# Reading an antibody interface with ribosomal protein bL21

The starting design is an antibody Fv that sits across several strands and adjoining loops of bL21, a protein of the bacterial large ribosomal subunit.

Target sequence: MYAVFANGGKQYKAQVGDTLFLEKIDQDVDSEVTFDQVLLVSDDNNKITVGNPTVAGATIKAKIEKQGKEKKVVTFKYKAKKHYHTKQGHRQPYTRVSIESINV

Starting design: VH: QVQLVQSGAEVKKPGASVKVSCKASGYTFTNYFMHWVRQAPGQGLEWMGYIYPFVDATKYAQNFQDRVTMTRDTSISTAYMELSRLRSDDTAVYYCARPWFGVYGDMREYWGQGTTVTVSS VL: DIVMSQSPSSLSASVGDRVTITCKSSQSVYEIKPGRNFLAWYQQKPGKSPKLLIYWGSTLESGVPDRFSGSGSGTDFTLTISSLQPEDFATYYCQQIYESYTFGQGTKLEIK

Folding the sequences together gives this model.
């Protein structure tokens, strides 16, 4: 059984027990979060339920394990009327979660 | 700019298979369902099925369930439709389409140019 | 699969006429949550791919003239063209997207 859900403009495939790295969610470590933007569910018999745009009543529960930042990302900014390179060291925040349940 | 470019016309004999490709560009291929629709000469539109490239999930129309396979290669943003055990009434134009609805319904729909498949004895 | 039945199969009309085309589904395509009819209308001209006109039963696609309108709910739907223009002579299809995404058989609209 798996589901696909949307969070922060991205989509993720989830199975119970998976670890996922999501866009930052402003909640404490050990908090439970619920995702209700479920786009598709495949049950244990491989029957597919497709959302229009979401699967009504479907939810995914996850536990926040870590609030972190990715490795530094070097960003080059380029403007059409002048030539310059700017190295900006910044780290994209993320939230690591474990998938606890998929409820349909 | 979104484009769906399909493979060229095919001529087949009854009993053969055909595999039509649909290469997507101008959007994130895995974010949207890809539908396949055919139209026999002088006839209406017939929905054949879809694939969701993100997870390789498919659904086929009942009339095609035992003869159609839809696949994709995400590394080249390409969807495929294969129809087996062809017969003369499978002669049609085959379209891929990114529908107006789906995972990120932006309400715009895009169609490939169509692929003519002719099945003649 | 849900069967979609259009009426009429063909019709002749003059520029300026009001035209209605009906579509009937074999089961309801309305869903209370999210409160929508899972039905679309398409226009197709010879040698061209279909063009979306109406989605969710009654919402006009961007760039579609407001002489086109969709109405109805559940199993019975109507496409209306309030004043035909020369470019409106085409074949029209309804499609349900509730499940298995089937099309109606089409309605050919010809110039009188």
């Amino acid at each position: 059984m798996y589901a696909v859900f949307a969070n922060g403009g991205k989509q993720y495939k989830a199975q119970v027990g998976d670890t996922l790295f999501l866009e930052k969610i402003d909640q404490d470590v050990d908090s439970e979060v619920t995702f209700d933007q479920v786009l598709l569910v495949s049950d244990d018999n491989n029957k597919i339920t497709v959302g229009n745009p979401t699967v009504a009543g479907a939810t995914i529960k996850a536990k926040i394990e870590k609030q972190g930042k990715e490795k530094k990302v070097v960003t080059f900014k380029y403007k059409a009327k002048k030539h310059y390179h700017t190295k900006q060291g910044h780290r994209q925040p993320y939230t690591r979660v474990s998938i606890e349940s998929i409820n349909v | 700019q979104v484009q769906l470019v399909q493979s060229g016309a095919e001529v087949k004999k009854p009993g053969a298979s055909v595999k039509v490709s649909c290469k997507a560009s101008g959007y994130t291929f895995t974010n949207y369902f890809m539908h396949w629709v055919r139209q026999a000469p002088g006839q209406g539109l017939e929905w054949m099925g879809y694939i969701y490239p993100f997870v390789d999930a498919t659904k086929y129309a009942q009339n095609f369930q035992d003869r159609v396979t839809m696949t994709r290669d995400t590394s080249i943003s390409t969807a495929y439709m294969e129809l087996s055990r062809l017969r003369s009434d499978d002669t049609a134009v085959y379209y891929c389409a990114r529908p107006w609805f789906g995972v990120y319904g932006d309400m715009r729909e895009y169609w490939g140019q169509g692929t003519t498949v002719t099945v003649s004895s | 699969d849900i069967v979609m039945s259009q009426s009429p199969s063909s019709l002749s009309a003059s520029v300026g006429d009001r035209v209605t085309i009906t579509c009937k589904s074999s089961q309801s395509v309305y869903e209370i949550k999210p409160g929508r009819n899972f039905l679309a209308w398409y226009q197709q001209k010879p040698g061209k791919s279909p063009k979306l006109l109406i989605y969710w039963g009654s919402t006009l696609e961007s760039g579609v003239p407001d002489r086109f309108s969709g109405s109805g709910s559940g199993t019975d739907f109507t496409l209306t063209i309030s004043s035909l223009q020369p470019e409106d002579f085409a074949t029209y299809y309804c499609q349900q997207i509730y499940e298995s995404y089937t099309f109606g058989q089409g309605t050919k609209l010809e110039i009188k």

All structures and outcomes here come from computation, and none has been measured. Residues are numbered sequentially along each chain.

The heavy chain supplies most of the interface. Its CDR-H2 loop covers a largely hydrophobic patch that includes target Y2, V4, L40, I48 and V50, while CDR-H3 reaches target L39 and Q11. Heavy-chain T30, N31 and Y52 hydrogen-bond to Q11, and light-chain F38 rests against target N52. Each mutant is built on, and compared with, the best design so far, called the incumbent.

## Heavy-chain V55Y and Y104W

Heavy-chain V55 nestles against target Y2, V4 and K13, and heavy-chain Y104 lies on target Q11. What happens when both grow?

Predicted affinity decreases sharply, and the starting design stays. The mutant cannot be placed reliably on the target. Crowding is plausible, but either substitution could be responsible.

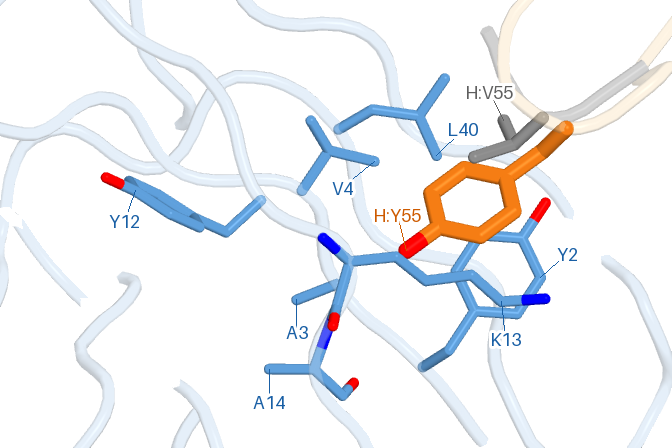
Heavy-chain V55Y is overlaid on the earlier pose near target Y2, V4 and K13, with the old side chain gray, the new one orange and target residues blue. These views use one predicted model apiece and draw its polar contacts as dashes; the text goes by what most predictions agree on, which may be fewer bonds.

## Heavy-chain Y104L and light-chain I97T

Heavy-chain Y104 contacts target Q11, while light-chain I97, in CDR-L3, only grazes target N52. How do a leucine and a threonine fare in their places?

The pair is predicted to be strongly advantageous and becomes the incumbent. L104 settles against target A6 and L39, while T97 still only brushes N52. Leucine may suit that aliphatic surface better than a bulky phenol, though the two contributions cannot be separated.

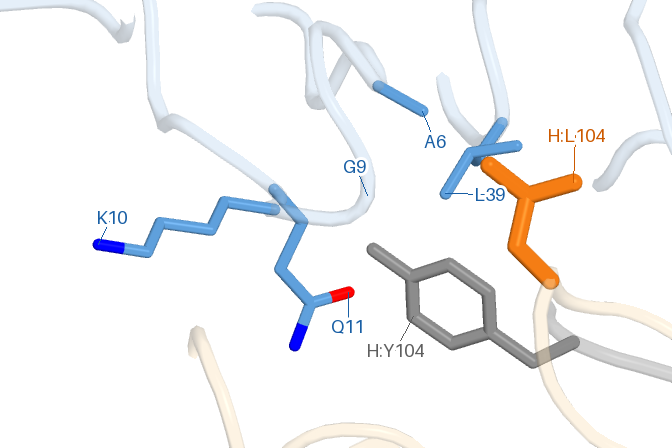
Heavy-chain Y104L is shown among target A6, Q11 and L39.

## Light-chain F38Y

Light-chain F38, in CDR-L1, leans on target N52. Does a hydroxyl matter beside this polar residue?

Predicted affinity is essentially unchanged, so the incumbent keeps phenylalanine. Tyrosine preserves the contact, and light-chain R36 gains a hydrogen bond to the N52 backbone without evident benefit. The two rings probably do the same job.

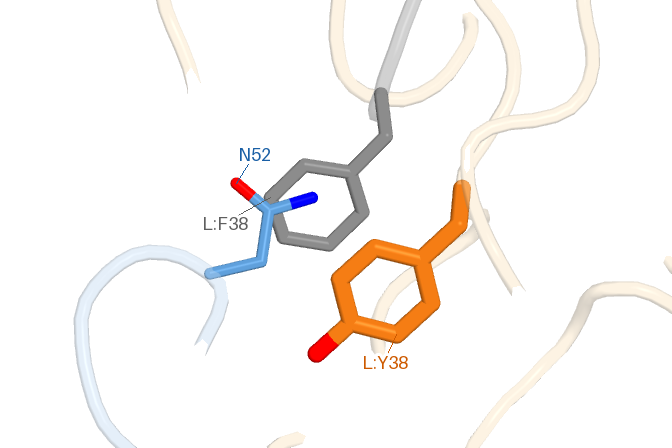
Light-chain F38Y appears beside target N52.

## Heavy-chain F33Y

In the incumbent, heavy-chain F33 of CDR-H1 lies against target L40 and V50. What does the same hydroxyl do in this more hydrophobic setting?

It is predicted to be tolerated, with no gain, and is not kept. Y33 holds both contacts, although heavy-chain Y52 loses target V4. The site seems to have room for the hydroxyl but little use for it.

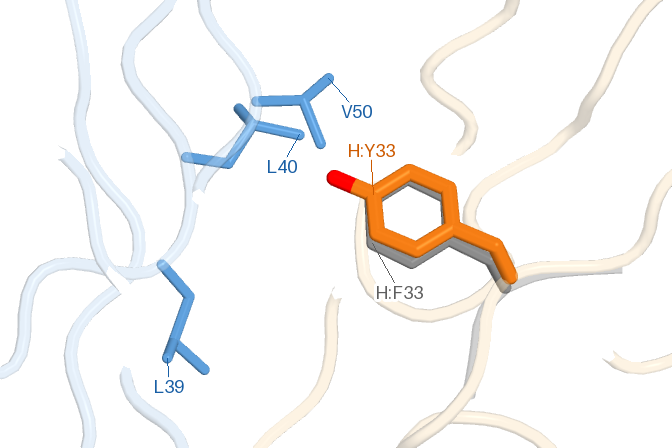
Heavy-chain F33Y is drawn with target L39, L40 and V50.

## Heavy-chain F54M

Heavy-chain F54, in CDR-H2, spans target V4, Q11, Y12 and K13. Can a flexible methionine stand in for the ring?

Predicted affinity holds about level, and the incumbent stays. M54 reaches only V4 and Q11. Heavy-chain T30 and N31 lose their hydrogen bonds to Q11, with N31 resting against it instead. Hydrophobic cover near V4 may be what matters most at this position.

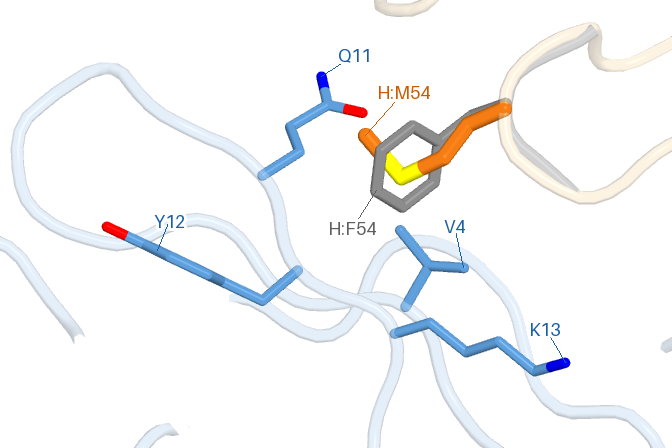
Heavy-chain F54M is shown with target V4, Q11, Y12 and K13.

## Heavy-chain F33K and V55T

Heavy-chain F33 meets target L40 and V50, and heavy-chain V55 meets target Y2, V4 and K13. What follows from making one charged and the other polar?

The combination is predicted to be severely damaging and is dropped. No dependable binding arrangement emerges. Burying a charge or a hydroxyl against nonpolar side chains means shedding water without a replacement partner, so either substitution could contribute.

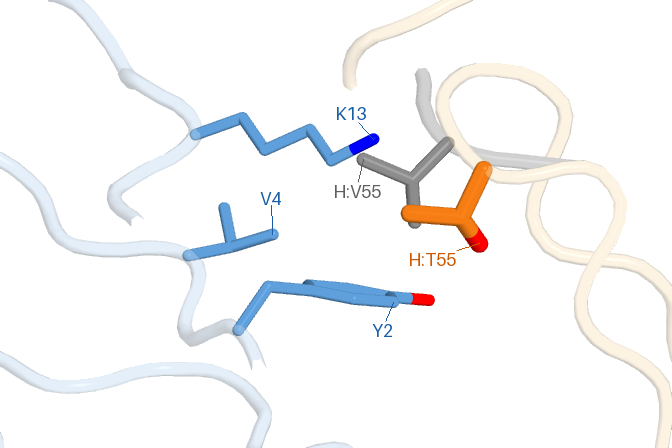
Heavy-chain V55T is superimposed on the earlier pose beside target Y2, V4 and K13.

## Heavy-chain V55L and light-chain F38S

Suppose heavy-chain V55, against target Y2, V4 and K13, lengthens to leucine, while light-chain F38, against target N52, shrinks to serine. Where does the balance fall?

Predicted affinity decreases, and neither substitution is kept. L55 retains valine's partners, but S38 scarcely reaches N52, and heavy-chain F33 loses target L40. Reduced cover over N52 may be the cause, although leucine could also fit less well.

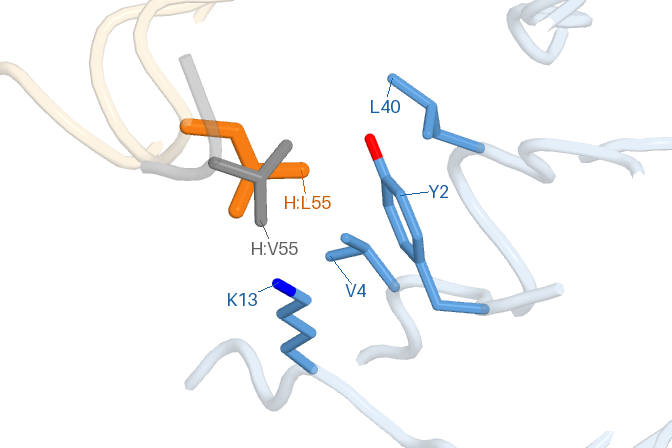
Heavy-chain V55L appears with target Y2, V4, K13 and L40.

## Heavy-chain R108G

Heavy-chain R108, in CDR-H3, makes no lasting contact with the target. Does removing its side chain matter?

Predicted affinity decreases greatly, so arginine stays. Glycine has no steady contact either, yet heavy-chain T30 loses its hydrogen bond to target Q11 and heavy-chain Y50 leaves target V50, while light-chain K33 gains target A56. Arginine may support the shape of CDR-H3, which a flexible glycine could loosen.

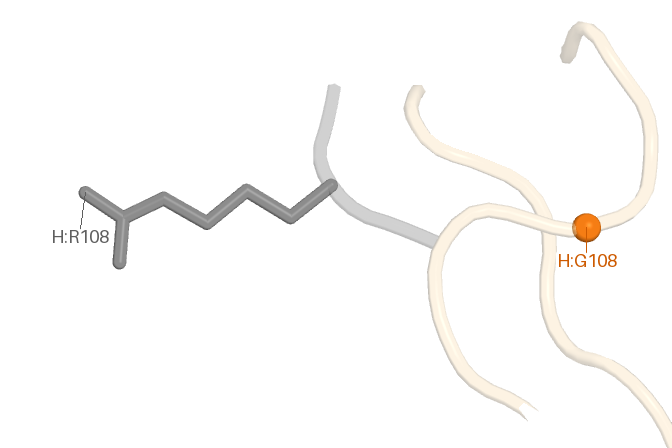
Heavy-chain R108G is shown with the old binder laid onto the new pose and no target residue near enough to draw.

## Heavy-chain G102P and light-chain F38M

Heavy-chain G102, in CDR-H3, skims target L39, G51 and P53, and light-chain F38 covers target N52. What comes of pairing a rigid proline with a pliable methionine?

The mutant is predicted to be tolerated, about equal to the incumbent, and is not carried forward. P102 presses on P53, and M38 maintains the N52 contact. Heavy-chain L104 gains target G9 and light-chain K33 gains target A56, but heavy-chain F33 loses target L40. These shifts may offset one another.

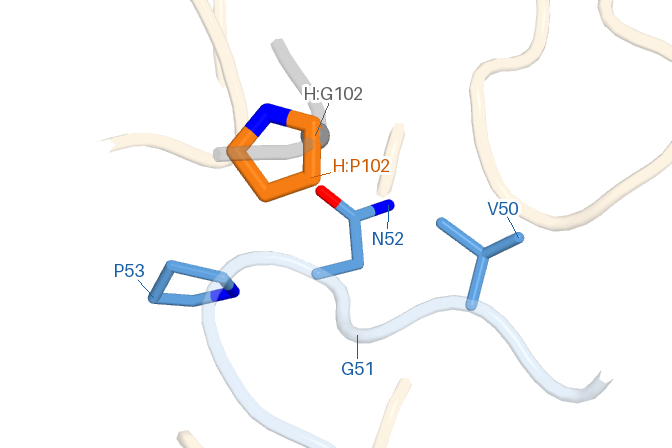
Heavy-chain G102P is drawn beside target V50, G51, N52 and P53.

## Heavy-chain F33I

Heavy-chain F33 sets its ring against target L40 and V50. How does a smaller, branched hydrophobe compare?

Predicted affinity increases, and this mutant becomes the incumbent. I33 itself only brushes V50, but heavy-chain Y52, A57 and L104 gain contacts with target V50, I48 and K10, respectively. Less bulk may let the surrounding residues settle closer while keeping the site uncharged.

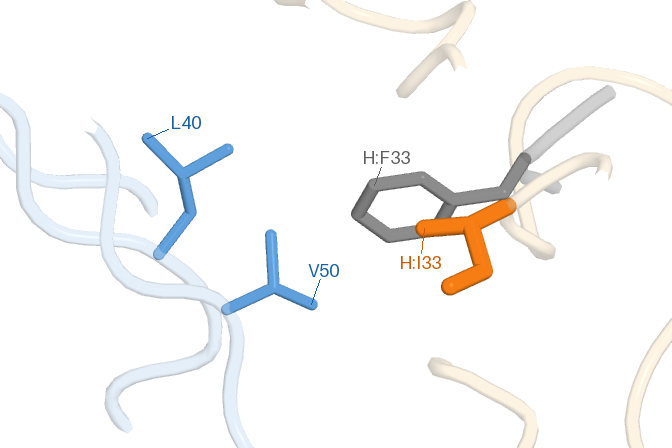
Heavy-chain F33I appears near target L40 and V50.

## Heavy-chain Y52K

Heavy-chain Y52, in CDR-H2, now touches target V4, L40 and V50 and hydrogen-bonds to target Q11. Can lysine, with its carbon stem and charged tip, fill both roles?

The substitution is predicted to be highly damaging, and tyrosine stays. The mutant has no trustworthy modelled position on the target. Losing the ring and bringing a charge onto a hydrophobic patch probably both hurt.

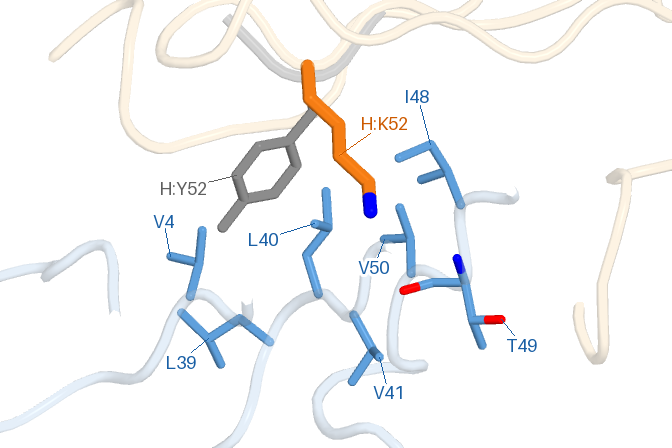
Heavy-chain Y52K is overlaid on the earlier pose near target V4, L40, I48 and V50.

## Heavy-chain Y50I and Y52R

Heavy-chain Y50 rests on target V50, while heavy-chain Y52 bridges target V4, L40, V50 and Q11. What if isoleucine and arginine replace these rings?

Predicted affinity decreases, leaving the incumbent in place. R52 keeps the Q11 hydrogen bond and lies along target L39 and L40, and heavy-chain A57 also reaches L40. However, I50 hardly meets V50. Both substitutions thin the cover over that valine, which may explain the loss.

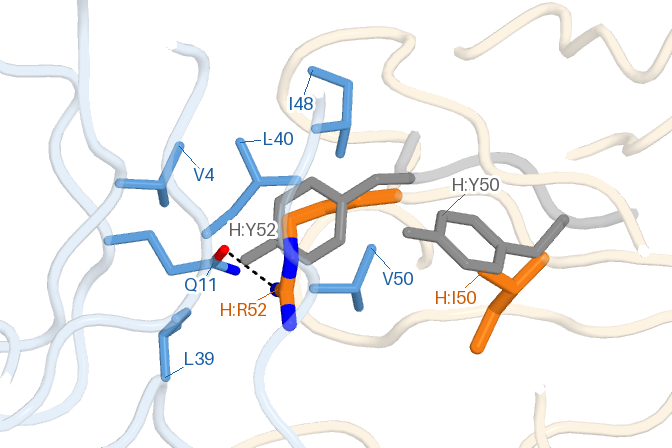
Heavy-chain Y52R and Y50I are shown with target V4, Q11, L39, L40 and V50.

## Light-chain P34A

Light-chain P34, in CDR-L1, makes only glancing contact with target A56. What does trading its constrained ring for alanine do?

The substitution is predicted to be advantageous and joins the incumbent. A34 remains marginal, but neighboring light-chain K33 now lies against A56, and heavy-chain I33 and Y50 gain packing against target V50 and I48, respectively. A freer loop may allow the whole Fv to seat better.

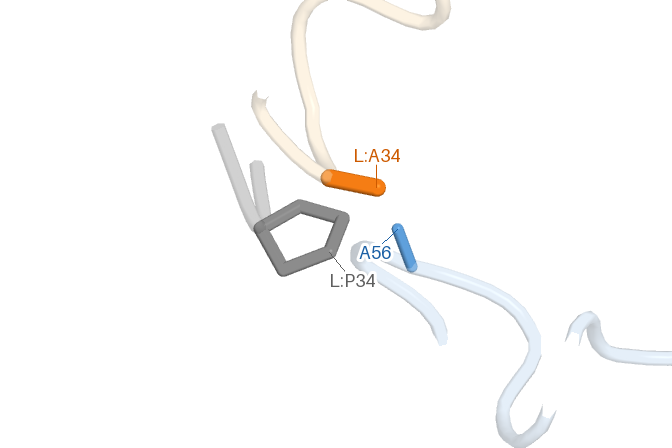
Light-chain P34A appears beside target A56.

## Heavy-chain N31F

Heavy-chain N31, in CDR-H1, hydrogen-bonds to target Q11. How does the design respond to a side chain that cannot form such a bond?

Predicted affinity scarcely moves, and asparagine is retained. F31 only skirts target G9 and Q11. The lost bond may be worth little because water can satisfy the same groups.

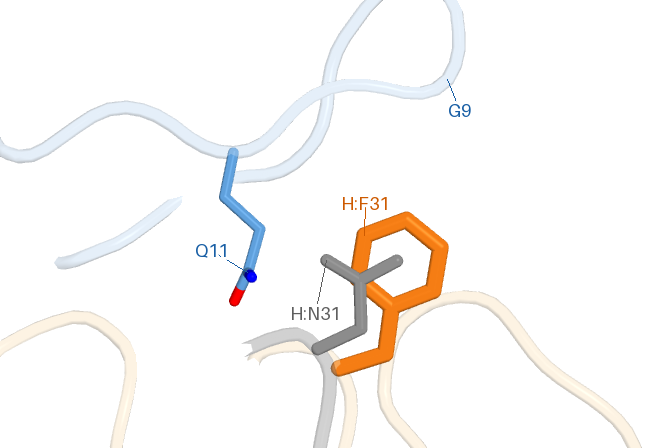
Heavy-chain N31F is drawn with target G9 and Q11.

## Heavy-chain Y52T

In this incumbent, heavy-chain Y52 hydrogen-bonds to target Q11 and contacts target L40. Will the hydroxyl of a much shorter threonine serve?

The substitution is predicted to be damaging and is set aside. T52 keeps L40 but loses Q11, probably for lack of reach. Heavy-chain V55 and L104 also lose target V4 and G9, respectively, and a backbone hydrogen bond from light-chain T97 to target N52 disappears.

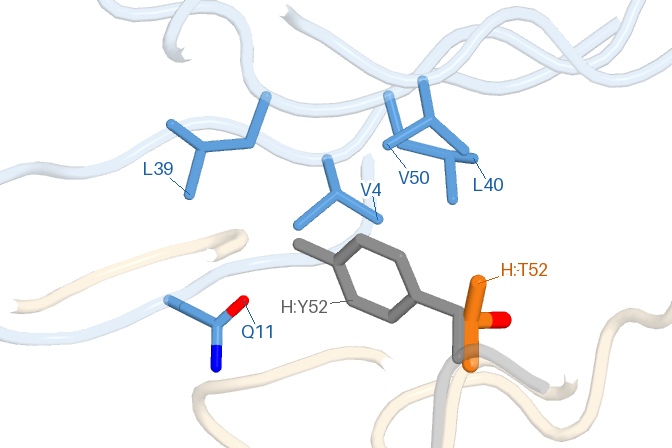
Heavy-chain Y52T is shown among target V4, Q11, L40 and V50.

## The design with heavy-chain F33I and Y104L and light-chain P34A and I97T

The best design overall carries these four substitutions. Its predicted affinity is far above that of the start, and its interface is modelled with confidence.

Final design: VH: QVQLVQSGAEVKKPGASVKVSCKASGYTFTNYIMHWVRQAPGQGLEWMGYIYPFVDATKYAQNFQDRVTMTRDTSISTAYMELSRLRSDDTAVYYCARPWFGVLGDMREYWGQGTTVTVSS VL: DIVMSQSPSSLSASVGDRVTITCKSSQSVYEIKAGRNFLAWYQQKPGKSPKLLIYWGSTLESGVPDRFSGSGSGTDFTLTISSLQPEDFATYYCQQTYESYTFGQGTKLEIK

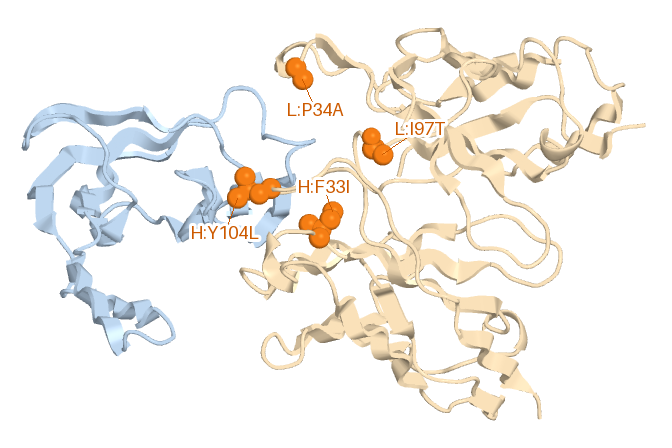
The whole final complex shows the target in pale blue, the binder in pale orange and the side chains that differ from the start as orange spheres.

The predictions favor hydrophobic cover over the target's strands, joined to hydrogen bonds with target Q11. Heavy-chain Y52 supplies both, and every mutant replacing it fares worse. Around it, heavy-chain Y50 covers target I48 and V50, and heavy-chain V55 fits against target Y2, V4 and K13, though neither is varied alone. Heavy-chain position 54 accepts phenylalanine or methionine, position 33 prefers isoleucine to an aromatic ring, and position 31 can spare its hydrogen bond.

Leucine at heavy-chain position 104, beside target A6, G9 and K10, is favored together with light-chain T97, which hydrogen-bonds to target N52 in the final model. Heavy-chain W100 and F101 also meet N52, as does light-chain position 38, where phenylalanine, tyrosine and methionine all appear workable. Alanine is preferred to proline at light-chain position 34.

The predictions argue against placing charge on the hydrophobic patch, shortening heavy-chain Y52, or enlarging heavy-chain positions 55 and 104 together. They also favor keeping heavy-chain R108, which appears to support the interface without steadily touching the target.